The target is a bacterial DUF2007 domain-containing protein, or possibly one domain of it. Its site combines a beta-sheet surface, bearing acidic and hydrophobic side chains, with a tail rich in aspartate and phenylalanine.

Target sequence: MRYCPSTRIDYDDDVDECVVGGGPLVEGSAREMFEDIPEDAWVELDLVSTLTHATHIVEALDEISIPCYIEAMYSGDVKVGYTANILVPDNMFEDALEVQQSLPAPVDDDDFFIDPDNDDF

The starting design, a 94-residue minibinder, is our first parent sequence: HLLRFRLLIRLPKERVVVNLKVRGDRVKAQVFAFKPHATGEAEVRDGNVRIRVRVGDREVNVDLSIRELRRNRGRTMRRELPDQGATVIVRVFQ

Each mutant is compared with the parent sequence, the best design so far. Structures and outcomes all come from computer modelling, and none has been confirmed by experiment. Swapped residues always belong to the binder, and the residues they touch belong to the target.

## Mutant 1

Binder V22 only grazes target F121, while F32 rests against M73, Y74, S75, V80 and T83. What do V22->T and F32->L do?

Prediction: Binding is far weaker, with no reliable pose. Leucine may cover this broad patch less well than a ring, though either swap could be responsible.

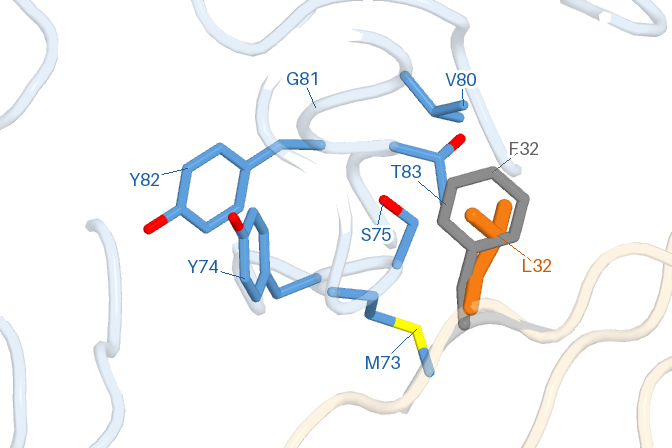
F32->L is overlaid on the parent pose near M73, Y74 and S75, with the old side chain gray, the new one orange and target residues blue. Throughout, dashed lines are the polar contacts of just the one model drawn; a bond that most other predictions lack is treated as absent in the text.

## Mutant 2

R15 forms salt bridges with target E44 and E71, and R26 contacts F121 and the D120 backbone. How do R15->E and R26->H fare?

Prediction: The mutant scores far below the parent sequence, and its placement is uncertain. A glutamate facing target glutamates probably turns attraction into repulsion.

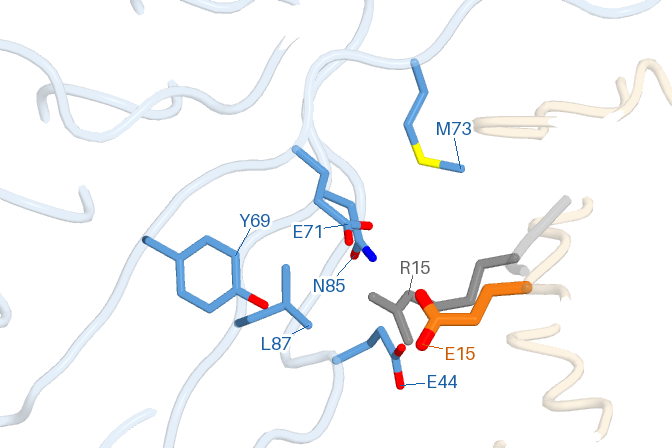
R15->E is shown with target E44 and E71.

## Mutant 3

A29 has no steady target contact, while A33 makes a backbone hydrogen bond with Y74. What follows from A29->F and A33->E?

Prediction: This is a far poorer predicted binder, without a dependable pose. Either larger side chain might crowd the binder strand that lies against the target.

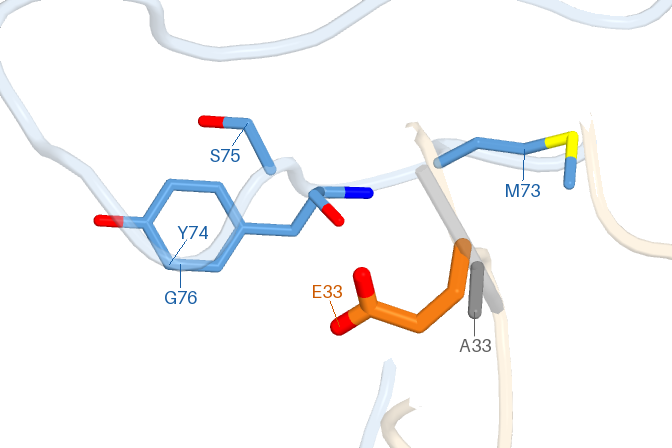
A33->E is overlaid on the parent pose beside target M73 and Y74.

## Mutant 4

L20 brushes target F112 and F113, and F34 sits against M1, D10, Y11 and E71. What happens with L20->F and F34->Y?

Prediction: Binding is much weaker. Both swaps add bulk, but no trustworthy pose emerges to show whether that matters.

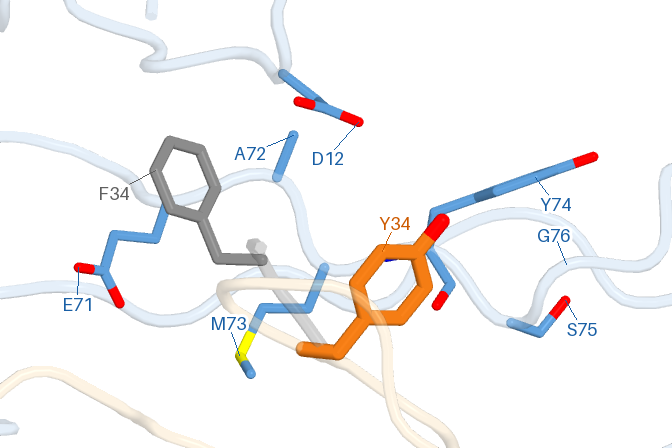
F34->Y is overlaid on the parent pose near target D12 and E71.

## Mutant 5

L8 leans on target E44, and F32 covers the patch around M73. How does L8->K with F32->V compare?

Prediction: It scores below the parent sequence and has no clear pose. Lysine could complement E44, but valine may leave the patch underfilled.

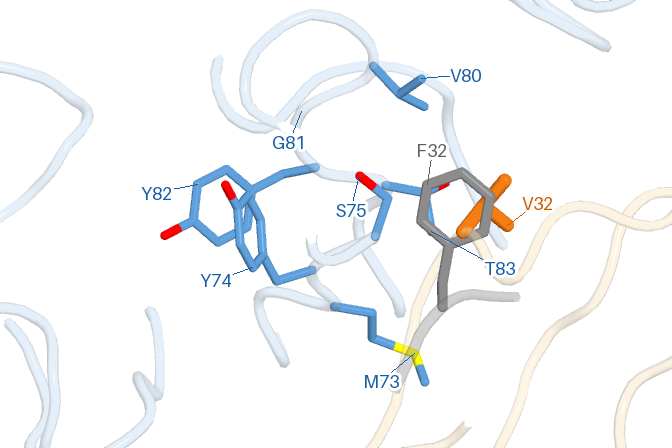
F32->V is overlaid on the parent pose near target M73, S75 and T83.

## Mutant 6

V27 lightly touches target F121, while F32 lies against M73 and its neighbors. What about V27->F and F32->I?

Prediction: Binding is far weaker, and the pose is unresolved. Leucine, valine and isoleucine at 32 all accompany losses, suggesting that the ring matters, although each comes with a second swap.

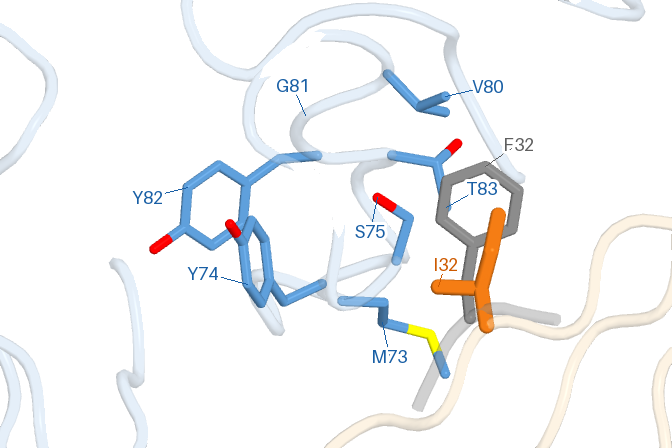
F32->I is overlaid on the parent pose near target M73, Y74 and T83.

## Mutant 7

R4 hydrogen-bonds to the backbone of target D109, and F5 skims F112. Where do R4->H and F5->Y lead?

Prediction: The result is a poorer predicted binder with no reliable placement. Histidine is shorter and mostly uncharged, so it may suit the acidic tail less well.

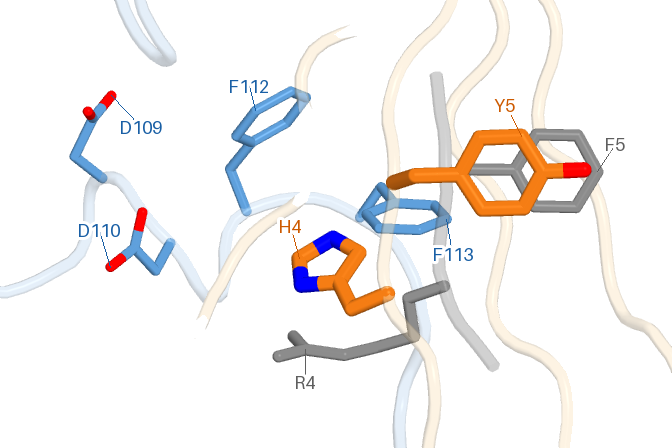
R4->H and F5->Y are shown with target D109, D110 and F112.

## Mutant 8

L2 rests on target F121, and A33 pairs with the Y74 backbone. What is the effect of L2->V and A33->L?

Prediction: The mutant scores far below the parent sequence, without a settled pose. Position 33 may lack room for leucine, or valine may fall short of F121.

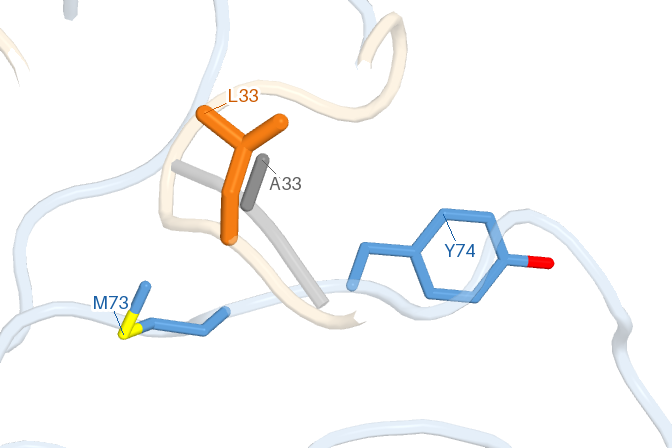
A33->L is overlaid on the parent pose beside target M73 and Y74.

## Mutant 9

F5 has only a glancing contact with target F112, and H37 lies on Y74. What do F5->L and H37->R bring?

Prediction: Binding is about the same, so the parent sequence stays. L5 still grazes F112, and R37 keeps Y74 while adding salt bridges to D12 and D14. Binder V17 loses M73. Exposed salt bridges may gain little because water competes for the charges.

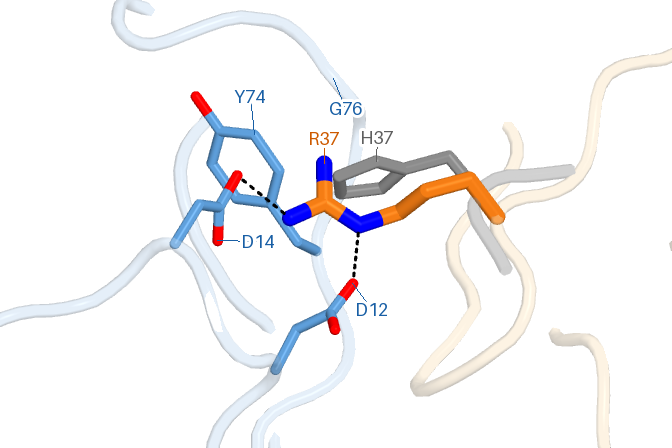
H37->R is shown with target D12, D14 and Y74.

## Mutant 10

F34 contacts target M1, D10, Y11 and E71, and H37 touches Y74. How do F34->I and H37->F perform?

Prediction: Binding is weaker, with an uncertain pose. Both new side chains are nonpolar and offer the nearby acids no partner, though the cause remains unclear.

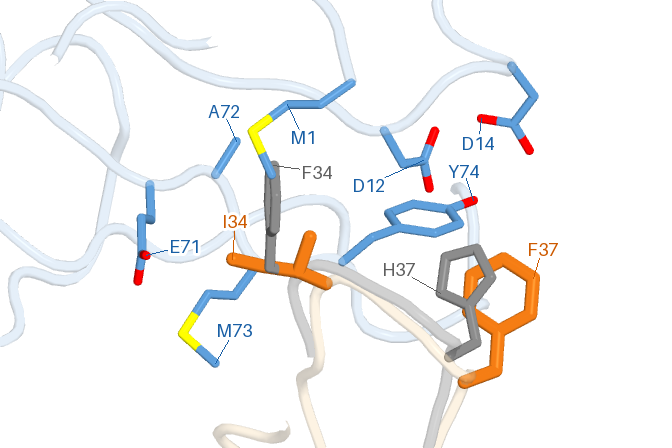
F34->I and H37->F are shown with target D12, E71 and Y74.

## Mutant 11

L20 barely reaches target F112 and F113, as V27 does F121. What comes of L20->V and V27->N?

Prediction: This is a much poorer predicted binder, lacking a credible pose. Such faint contacts hardly explain it, so these residues may instead support the binder's fold.

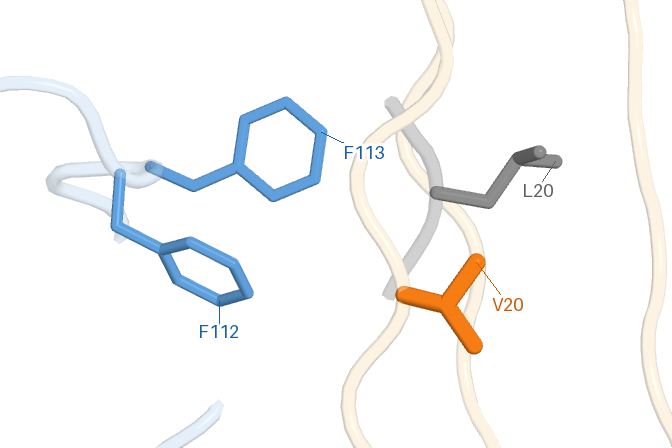
L20->V is shown with target F112 and F113.

## Mutant 12

V17 sits on target L47 and M73, while S65 has no lasting target contact. What changes with V17->Y and S65->P?

Prediction: Binding is far stronger, and this mutant becomes the parent sequence. Y17 keeps both contacts and hydrogen-bonds to N85. Binder R6 gains a salt bridge with D46, V31 pairs with the G76 backbone, and F32 trades M73, Y74 and V80 for L47. P65 stays off the interface but might stiffen the binder, so neither swap can take sole credit.

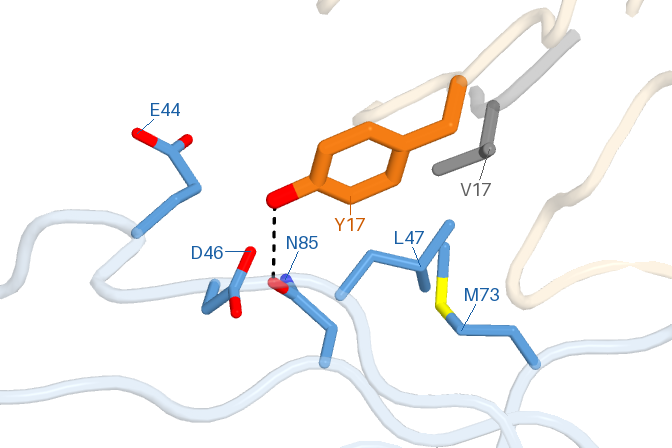
V17->Y is shown with target L47, M73 and N85.

## Mutant 13

A33 pairs with the backbone of target Y74, and A38 grazes G76. How do A33->G and A38->L turn out?

Prediction: The mutant scores far below the new parent sequence. G33 keeps the backbone bond and L38 only brushes Y74 and G76, but binder L8, R10 and R15 lose contacts with E44. Glycine's flexibility may unsettle the strand.

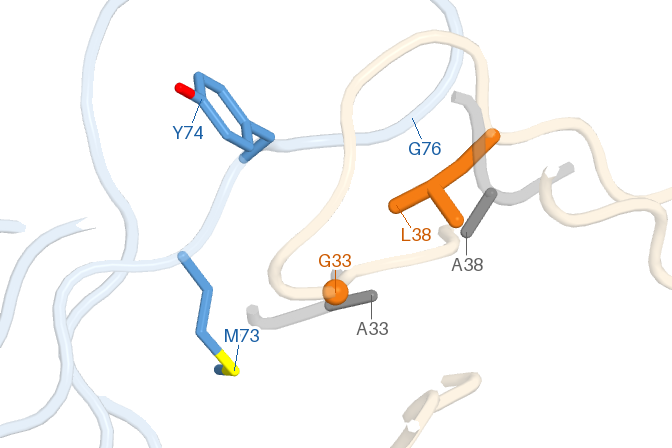
A33->G and A38->L are shown with target M73, Y74 and G76.

## Mutant 14

R4 now forms a salt bridge with target D110, and K28 lies along F121. What do R4->I and K28->F yield?

Prediction: Binding is weaker. I4 meets F113, and F28 spreads over F113, I114, D115 and F121, while binder V31 loses its bond to G76. The added packing may not repay the loss of positive charge beside an acidic tail.

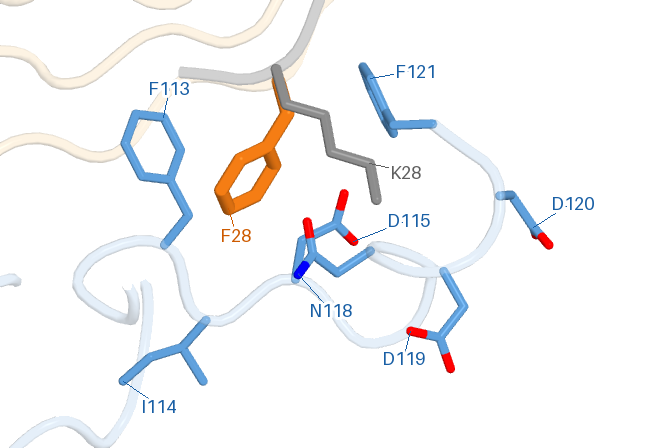
K28->F is shown with target F113, I114, D115 and F121.

## Mutant 15

Y17 contacts target L47, M73 and N85, while F34 touches M1, D10, Y11, D12 and E71. What happens with Y17->V and F34->R?

Prediction: This is a better predicted binder and becomes the parent sequence, still carrying P65. V17 keeps only L47, so tyrosine is not essential here. R34 lies against M1 and M73 and forms a salt bridge with E71, a charge match that plausibly helps. Binder F32 regains M73, and R91 exchanges its D46 salt bridge for hydrogen bonds to the E44 and L45 backbone.

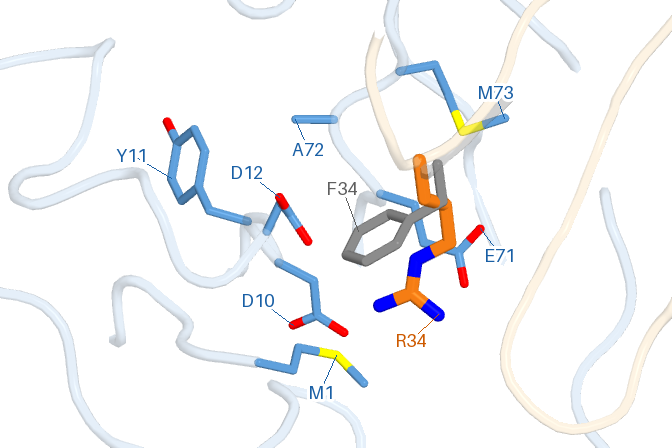
F34->R is shown with target M1, E71 and M73.

## Mutant 16

A33 holds its backbone bond to target Y74, and H37 now just skims G76. How does A33->G with H37->P fare?

Prediction: Binding is far weaker. G33 retains the bond and P37 contacts Y74, S75 and G76, but binder R34 loses E71 and V31 loses G76. Either swap could reshape the backbone here.

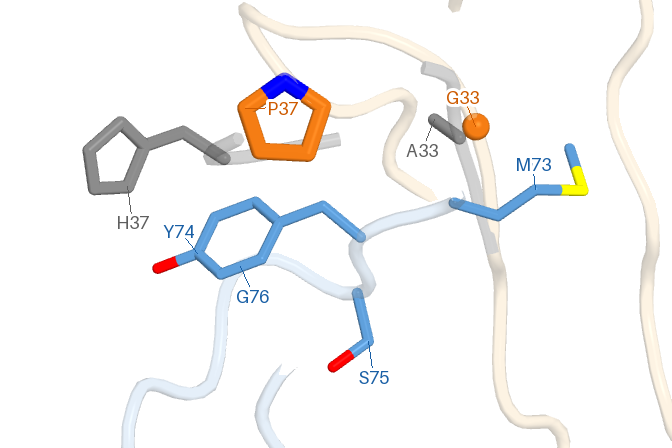
A33->G and H37->P are shown with target Y74, S75 and G76.

## Mutant 17

A33 pairs with target Y74, whereas R73 makes no steady target contact. What results from A33->G and R73->E?

Prediction: It scores far below the parent sequence. G33 still pairs and E73 stays clear of the target, yet binder V31 and R91 lose their bonds to the target backbone. Glycine at 33 recurs in large losses, making it the likely cause, though it never appears alone.

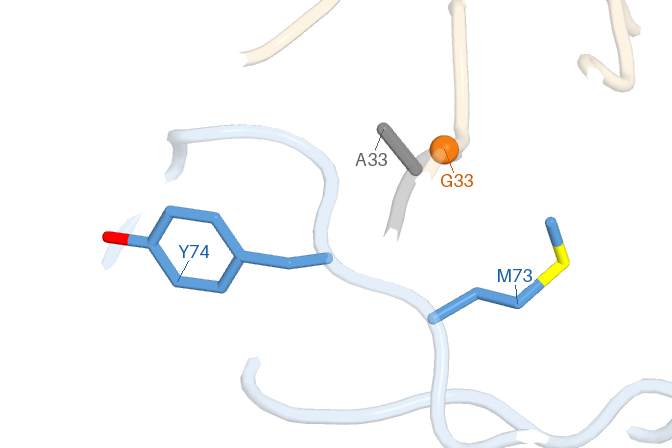
A33->G is shown with target M73 and Y74.

## What this target wants

The best design is mutant 15, which differs from the start by F34->R and S65->P. It is a far better predicted binder, with a confidently modelled interface.

Final sequence: HLLRFRLLIRLPKERVVVNLKVRGDRVKAQVFARKPHATGEAEVRDGNVRIRVRVGDREVNVDLPIRELRRNRGRTMRRELPDQGATVIVRVFQ

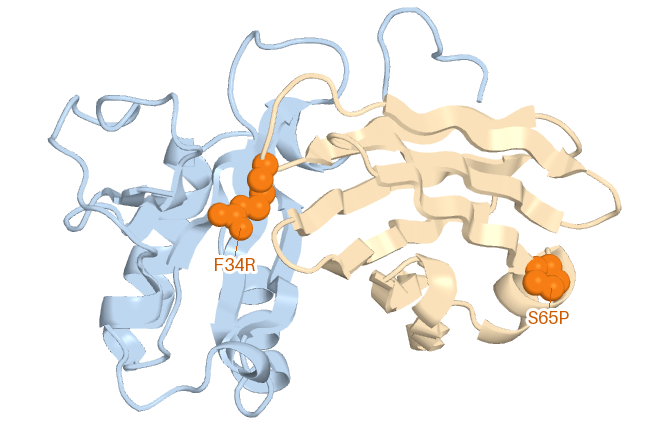
The final complex shows the target in pale blue, the binder in pale orange and the changed side chains as orange spheres.

The predictions favor a binder strand whose V31 and A33 pair with the backbone of target G76 and Y74. Alanine seems the right size at 33, since larger residues and glycine all accompany large losses. Next to it, binder F32 supplies a ring for target L47, M73 and F112, with V17 also covering L47.

They also favor arginines facing the target's acids: R6 at D46, R10 and R15 at E44, and R15 and R34 at E71. Along the tail, binder R4 and N19 meet target F113, while L2, K21, R26 and K28 meet F121. Binder P65 is worth keeping, though its role is unexplained.

Because the swaps come in pairs, the cautions are inferences: avoid removing positive charge near the acids, replacing the ring at 32 with an aliphatic side chain, or disturbing binder L20 and V27. Extra contacts alone do not ensure stronger predicted binding.